Substitutions in a minibinder against a bacterial GxxExxY protein

The starting design was a helical minibinder of 64 residues, modelled against a bacterial GxxExxY protein. Its fourth helix lay across the target's strands, while the start of its second helix met the end of a target helix and the adjoining loop. All structures and outcomes described here are computed predictions, and none was measured experimentally.

Target sequence: MEEKILYKDESYELVGCAYRVFNSLGYGDHERIYGNAYVIELEEKGFKFKRELCCRRFHKGKQVGKYFLDFLVKKEHHIVVELKVGREIHLRFKKQVLQYLQATGIRLGIIFLFSPSGVVFERIIL

Starting binder sequence: MEEVRRILEDQSLTPYQRGELALEVLRRMMREEGKTREEVLAGARKVAREVENPIAFFIAETML

Structure prediction before any mutation:
């Protein structure tokens, strides 16, 4: 394992939250249910957070679209968290999170995939 | 609160940068104008809603 992990303690805590959600629910629920359970974990661990925050996109000063972050969390640092259900973390999910980081100026995003075989995660660093 | 609005509307900054700069203004209002945390956050929340910048507000709120 490489030893340089951005926001290491928070990252490990957020991974633990996802593992406890999966240990309780297993595979087979809708993504929203995992999100609701994740909220309970964040509250228990003392994270400040908001769900579905809007990030607007502009061209020449006019809004051309918007994205909604799954979670923006904070204990010591601000971190974007995205939850997915499926068999693998697709490249499009990684690109989506990178776009969120680029648009907001936040340095770390973490994707948690709830899969049939367990939790898989990927860190995206700006 | 006009300074906060100017900051939150500044398209040359990322939402994170806007949040950090807005935070500085809110701290100054508390220190120099005697306003409470609740008062400055209520004002900032209203401005953030009007200019549709919830991310910058969350950043400022969670750091204040």
């Amino acid at each position: 394992m490489e030893e340089k992990i951005l926001y290491k303690d928070e990252s490990y805590e957020l991974v633990g939250c996802a593992y406890r959600v999966f240990n309780s629910l297993g595979y087979g629920d809708h993504e929203r249910i995992y999100g609701n359970a994740y909220v309970i974990e964040l509250e228990e661990k003392g994270f400040k957070f908001k769900r579905e925050l809007c990030c607007r996109r502009f061209h020449k000063g006019k809004q051309v679209g918007k994205y909604f972050l799954d979670f923006l969390v904070k204990k010591e640092h601000h971190i974007v968290v995205e939850l997915k259900v499926g068999r693998e973390i697709h490249l499009r999910f990684k690109k989506q999170v990178l776009q969120y980081l680029q648009a907001t100026g936040i340095r770390l995003g973490i994707i948690f995939l709830f899969s049939p075989s367990g939790v898989v995660f990927e860190r995206i660093i700006l | 609160m006009e300074e906060v609005r100017r900051i939150l509307e500044d398209q040359s900054l990322t939402p994170y940068q806007r949040g950090e700069l807005a935070l500085e203004v809110l701290r100054r209002m508390m220190r120099e104008e005697g306003k409470t945390r609740e008062e400055v956050l209520a004002g900032a929340r209203k401005v953030a809603r009007e200019v549709e910048n919830p991310i910058a507000f969350f950043i400022a709120e969670t750091m204040l």

Each step altered the parent sequence, meaning the best design up to that point. All substitutions were in the binder.

The first step combined Q11N, P15L and I59V. Gln11, in a loop, had touched target Phe58, Pro15 in helix 2 had met target Thr104, and Ile59 in helix 4 had rested on target His78. The predicted binding call was a large loss. No reliable pose emerged. Shortening two contact residues may have loosened the fit, as may removing a proline suited to the start of a helix.

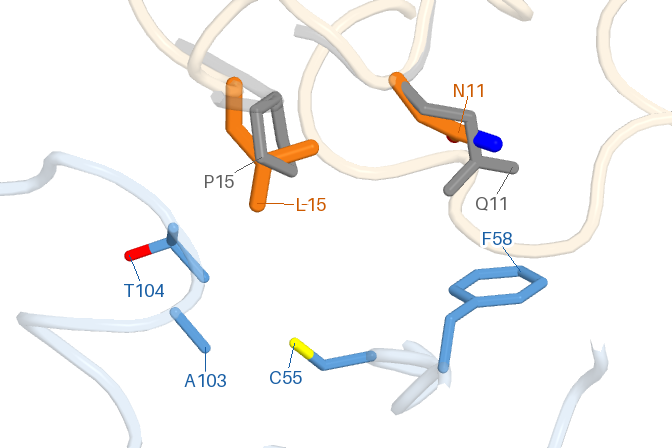
P15L and Q11N overlaid on the parent pose near target Thr104 and Phe58, with old side chains gray, new ones orange and target residues blue. Throughout, dashed lines are the polar contacts of just the one model drawn; the text follows the consensus of the predictions, so the two can differ.

V51I, P54V and M63F came next. Val51 had made a backbone hydrogen bond to target Arg56, while Pro54 and Met63 in helix 4 had touched target Leu53 and His78, respectively. The set was likely a major setback, and the variant could not be placed with confidence. Isoleucine retains the same backbone groups, so the cause may have been added bulk or the loss of proline's rigidity.

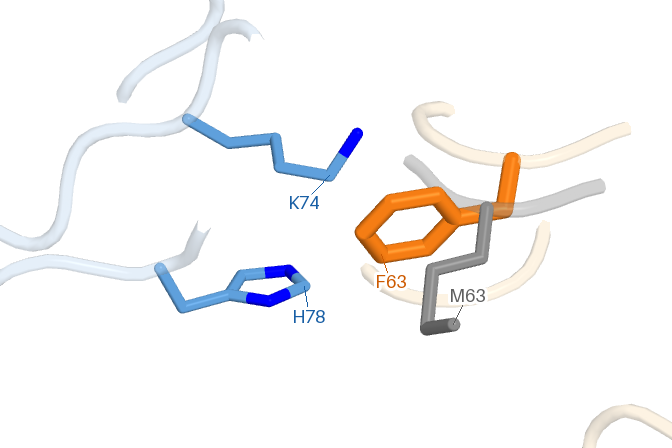
M63F overlaid on the parent pose beside target Lys74 and His78.

Step 3 introduced I55L, F58A and M63Q in helix 4. Ile55 had contacted target Leu53, Cys55 and Leu69, and Met63 had met target His78. Binder Phe58 had lain against target Lys48, Phe49, Lys50, Leu53, Leu72, Lys74 and His78. Put simply, the variant was predicted to stick far less tightly. Its position was unresolved. Alanine could hardly cover the surface that the ring had occupied, although the other substitutions may have contributed.

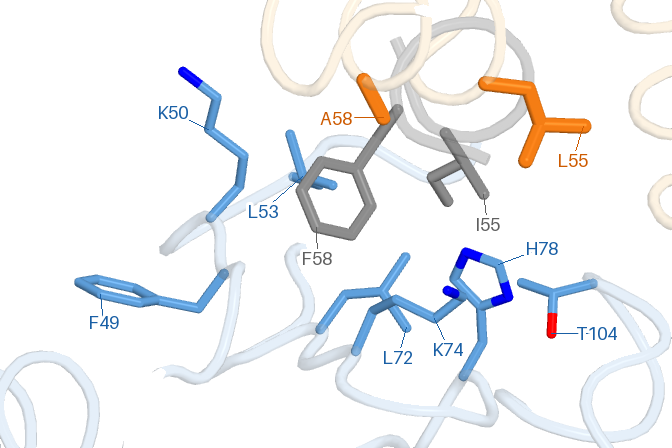
F58A and I55L overlaid on the parent pose near target Phe49, Leu53 and Leu72.

Step 4 made T14S, P54S and F58S. Thr14, just before helix 2, had touched target Thr104 and Gly105, and Pro54 and Phe58 of the binder had shared target Leu53. The computed call was a heavy loss, with no dependable pose. Serine is small and polar, so these substitutions probably stripped nonpolar surface from both contact regions.

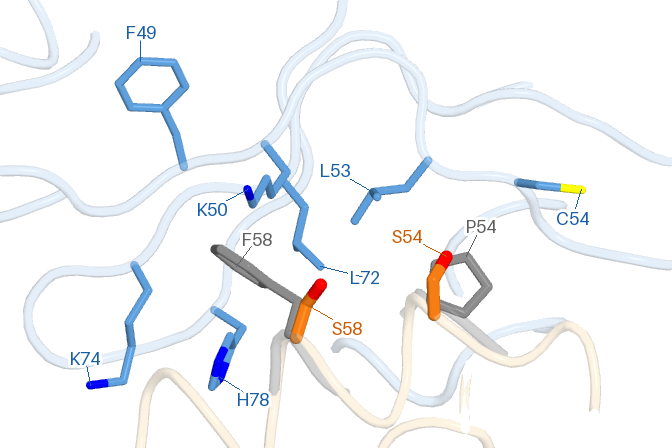
F58S and P54S overlaid on the parent pose near target Leu53, Cys54 and Leu72.

Step 5 paired Y16E with K35L. Tyr16 had packed against target His78 and Gly105 and formed a backbone-to-backbone hydrogen bond with target Thr104, whereas Lys35 had no lasting contact. The pair was likely a setback. Glu16 only grazed Gly105, Leu35 made no steady contact, and binder Thr14 lost its contacts. Binder Glu52 switched its salt bridge from target Arg56 to Lys66, while binder Pro15 and Ile55 reached target Ala103 and Thr104, respectively. This rearrangement suggested that the aromatic ring had helped seat the binder.

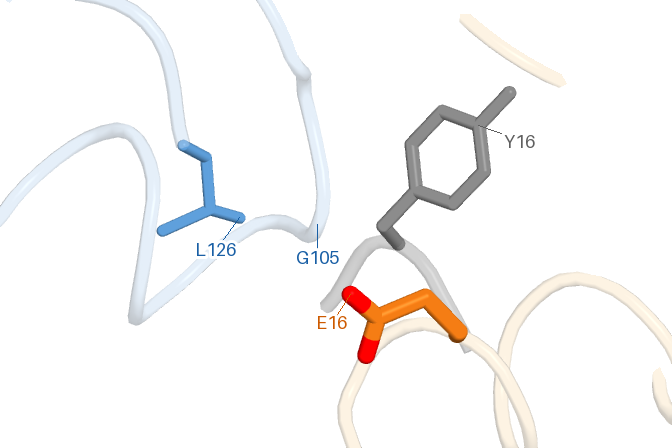
Y16E near target Gly105 and Leu126, with the parent binder overlaid on the new pose.

T14Q and V51K formed step 6. Thr14 had rested on target Thr104 and Gly105, and Val51, in helix 3, had bonded through its backbone to target Arg56. The model predicted a much weaker hold and gave no trustworthy pose. Long, flexible side chains had replaced compact ones, and lysine may have placed an unfavorable positive charge near Arg56.

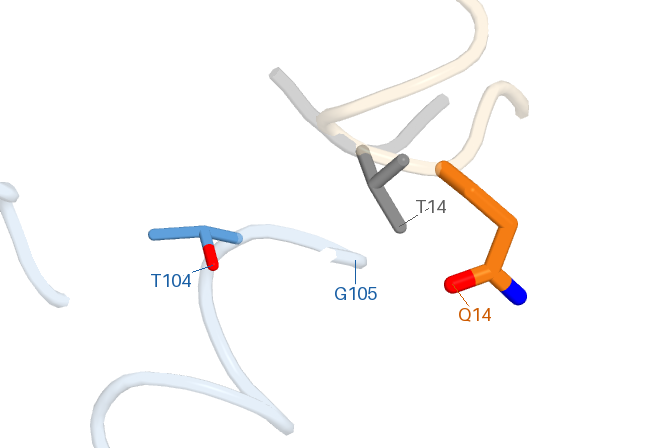
T14Q overlaid on the parent pose beside target Thr104 and Gly105.

Step 7 altered the same two contact residues with T14S and V51T. The predicted binding call was again a large loss, and placement was uncertain. Each substitution gave up a methyl group and left a more polar side chain. Nonpolar packing may therefore have mattered at one or both positions, though the contacts did not settle this.

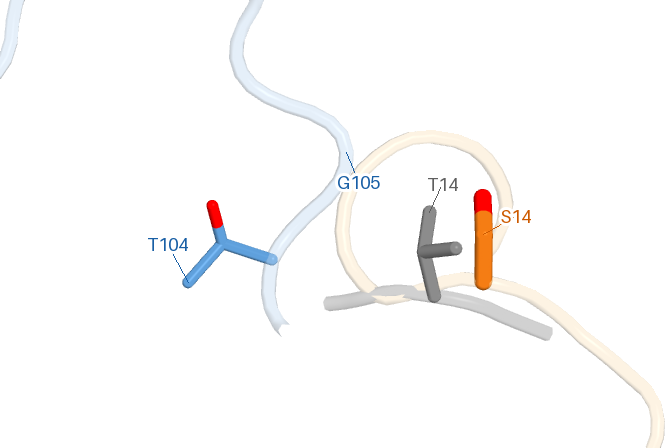
T14S overlaid on the parent pose beside target Thr104 and Gly105.

Step 8 combined P15Y, F58Y and I59V. Pro15 had met target Thr104, binder Phe58 had covered the patch around target Leu53 and Leu72, and Ile59 had touched target His78. The combination was likely a severe setback. No convincing complex formed in the model. Tyrosine's hydroxyl may have been hard to bury at position 58, but P15Y and I59V had also appeared in the sequence and could equally have been responsible.

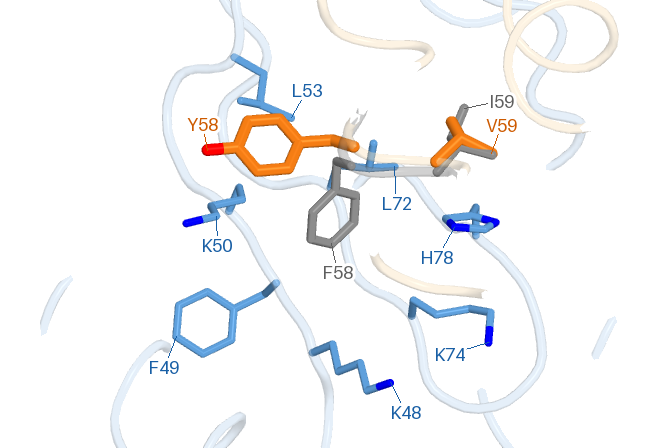
F58Y and I59V overlaid on the parent pose near target Leu53, Leu72 and His78.

P54V, F58A and I59Y followed in step 9, replacing the helix 4 residues that spanned target Leu53, Leu72 and His78. In short, the binder was expected to stick far less tightly, and its pose was undetermined. A ring at position 59 apparently could not compensate for the one removed from 58, plausibly because adjacent helical residues point in different directions.

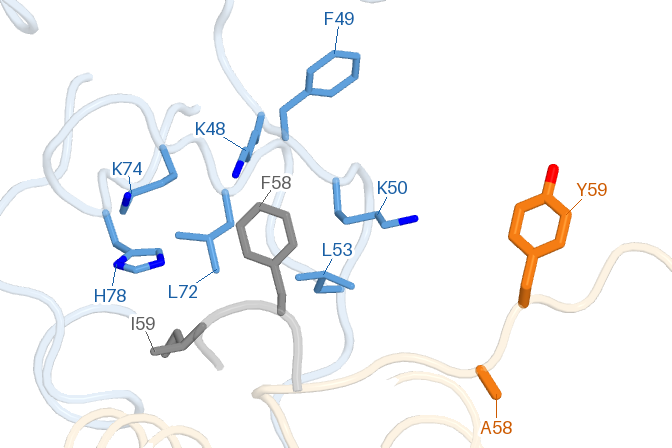
F58A and I59Y overlaid on the parent pose near target Leu53, Leu72 and His78.

Step 10 made Q11P, T14I and A48V. Gln11 had touched target Phe58, Thr14 had touched target Thr104 and Gly105, and Ala48 in helix 3 had no persistent contact. The computed call was a large loss. Ile14 retained only Thr104, and neither Pro11 nor Val48 steadily met the target. Proline may have distorted the loop, or the larger residues at 14 and 48 may have fitted poorly.

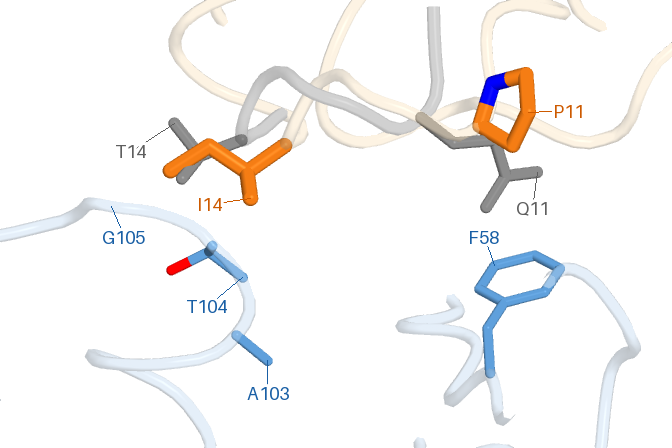
T14I and Q11P near target Phe58, Thr104 and Gly105.

Step 11 paired T14V with R45E. Thr14 had packed against target Thr104 and Gly105, while Arg45 in helix 3 had no steady target contact. The pair was likely an improvement and became the parent sequence. Val14 kept both contacts, and Glu45 stayed out of the interface. Valine preserves threonine's shape but replaces its hydroxyl with a methyl, which may have suited close packing. The charge reversal may instead have favored approach to this lysine-rich face, and the two effects were not separated.

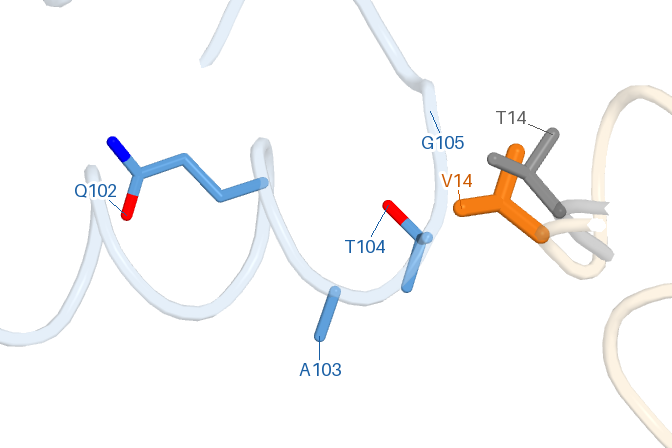
T14V beside target Gln102, Ala103, Thr104 and Gly105.

Step 12 applied Y16F and I55V to this parent. Tyr16 had contacted target His78, Gly105 and the Thr104 backbone, and Ile55 had packed against target Leu53, Cys54, Cys55 and Leu69. Put simply, the variant was predicted to stick less tightly. Phe16 preserved tyrosine's contacts, but Val55 kept only Leu53 and picked up Thr104. The shorter reach of valine seemed the likelier cause, although a role for the tyrosine hydroxyl remained possible.

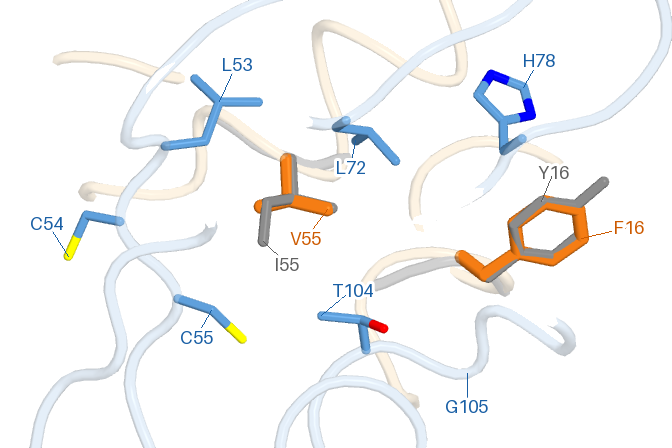
I55V and Y16F near target Leu53, Cys54, Cys55, His78 and Gly105.

Step 13 combined Q11R and Y16E. Gln11 had touched target Phe58 and Gly61 in the current parent, and Tyr16 had lain against target His78 and Gly105. The predicted binding call was a steep loss, without a credible pose. As in step 5, glutamate was probably a poor stand-in for the ring, and arginine may have disturbed the loop contact further.

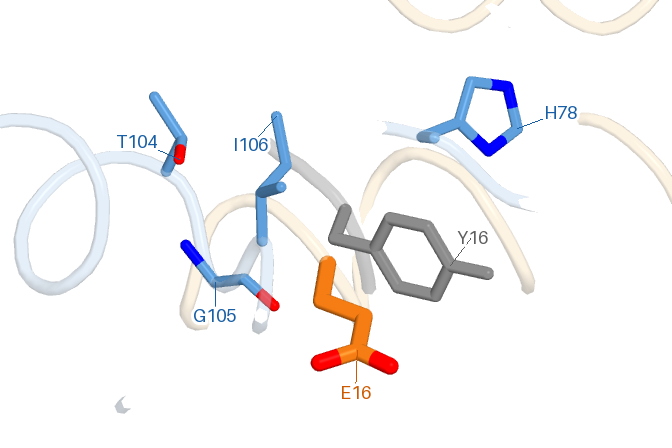
Y16E overlaid on the parent pose near target His78, Thr104, Gly105 and Ile106.

V14K, Y16S and I55F made up step 14. Val14 and Tyr16 had both engaged target Thr104 and Gly105, and Ile55 had packed around target Leu53 and Leu69. The set was likely a major setback, and no binding position was established. Lysine and serine probably removed nonpolar packing near Gly105, while phenylalanine may have been too bulky at position 55.

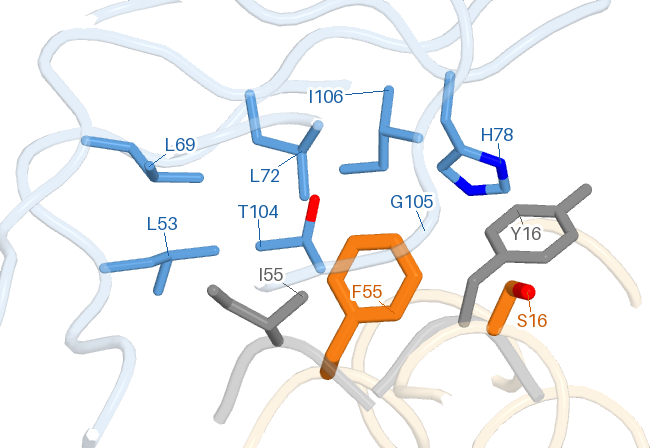
I55F and Y16S overlaid on the parent pose near target Leu53, Leu69, His78 and Gly105.

Step 15 introduced R18Q and L23A in helix 2 and R49K in helix 3. None of the original residues had steadily touched the target. The variant was predicted to stick more tightly and was carried forward as the parent sequence. The new residues also lay outside the interface, so contacts did not explain the gain. Lower positive charge or altered packing within the binder may have helped.

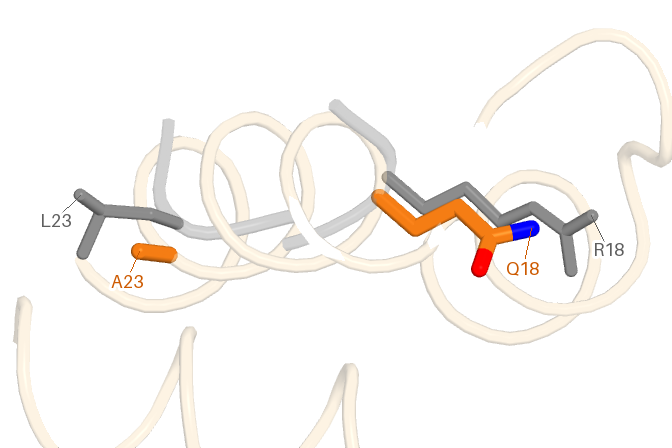
R18Q and L23A, with no target residue close enough to be drawn.

Step 16 paired F58L with T62V. Binder Phe58 had covered the patch around target Leu53 and Leu72. Thr62 had packed against target Lys48 and Lys74, hydrogen bonded to target His78, and bonded through its backbone to Lys74. The computed call was a large loss, and the pose was unreliable. Leucine lacks a broad, flat face and valine lacks a hydroxyl, so both packing and polar bonding may have suffered.

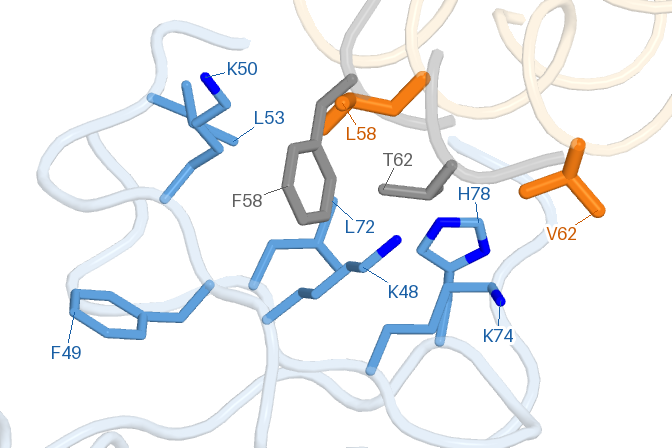
F58L and T62V near target Lys48, Leu53, Leu72, Lys74 and His78.

Step 17 made I59Q and T62Y. Ile59 had rested on target His78, and Thr62 had hydrogen bonded to it beside target Lys48 and Lys74. The pair was likely a serious setback. The model found no firm placement. Glutamine made a nonpolar contact polar, and tyrosine was probably too long to put its hydroxyl where threonine's had been.

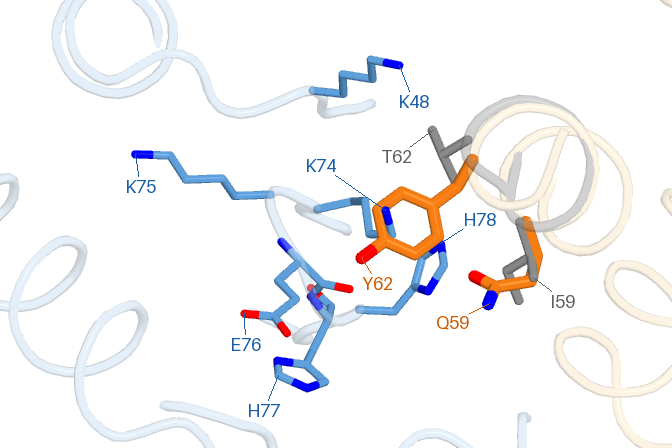
T62Y and I59Q overlaid on the parent pose near target Lys48, Lys74 and His78.

Step 18 combined Q11W and F58H. Gln11 had touched target Phe58 and Gly61 and now also hydrogen bonded to the Gly61 backbone, while binder Phe58 had lain across the target strands. Put simply, the binder was expected to stick far less tightly. Its pose remained uncertain. Tryptophan may have disrupted the loop's hydrogen bond, and histidine's smaller, more polar ring probably matched the leucines and lysine stems poorly.

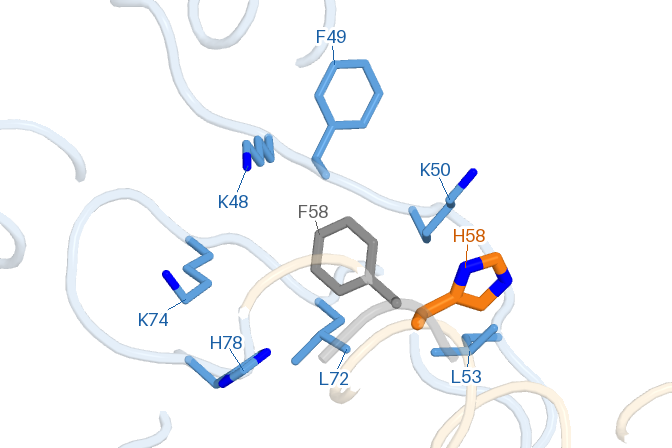
F58H near target Phe49, Lys50, Leu53, Leu72 and His78.

The best design overall came from step 15 and carried T14V, R18Q, L23A, R45E and R49K. It had a confidently modelled interface and was predicted to bind far better than the starting design.

Final binder sequence: MEEVRRILEDQSLVPYQQGELAAEVLRRMMREEGKTREEVLAGAEKVAKEVENPIAFFIAETML

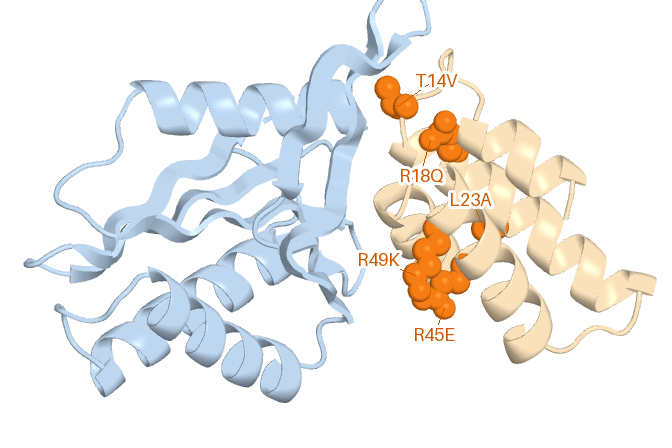
The final complex, with the target pale blue, the binder pale orange and side chains that differ from the start shown as orange spheres.

Because substitutions always came in groups, the preferences of single positions remained inferences. In the binder's fourth helix, the predictions favored phenylalanine at 58 over the patch around target Leu53 and Leu72, and isoleucine at 55 reaching target Cys54, Cys55 and Leu69. They also favored keeping Pro54 against target Leu53, nonpolar Ile59 and Met63 against target His78, and the hydroxyl of Thr62 bonded to that histidine. Just before this helix, binder Val51 and Glu52 made backbone hydrogen bonds to target Arg56, and Glu52 formed a salt bridge with target Lys66.

Near target Thr104 and Gly105, the predictions favored compact valine at binder position 14, proline at 15 and an aromatic ring at 16, with Gln11 reaching the target Gly61 backbone. They disfavored combinations that shrank, enlarged or added polarity to the packing residues, and every variant lacking binder Phe58 was predicted to fare far worse. Both predicted gains preserved the shapes of the contact residues and reduced positive charge outside the interface. Binder Arg37 still lay near the like-charged target Lys48, a possible repulsion that no step examined.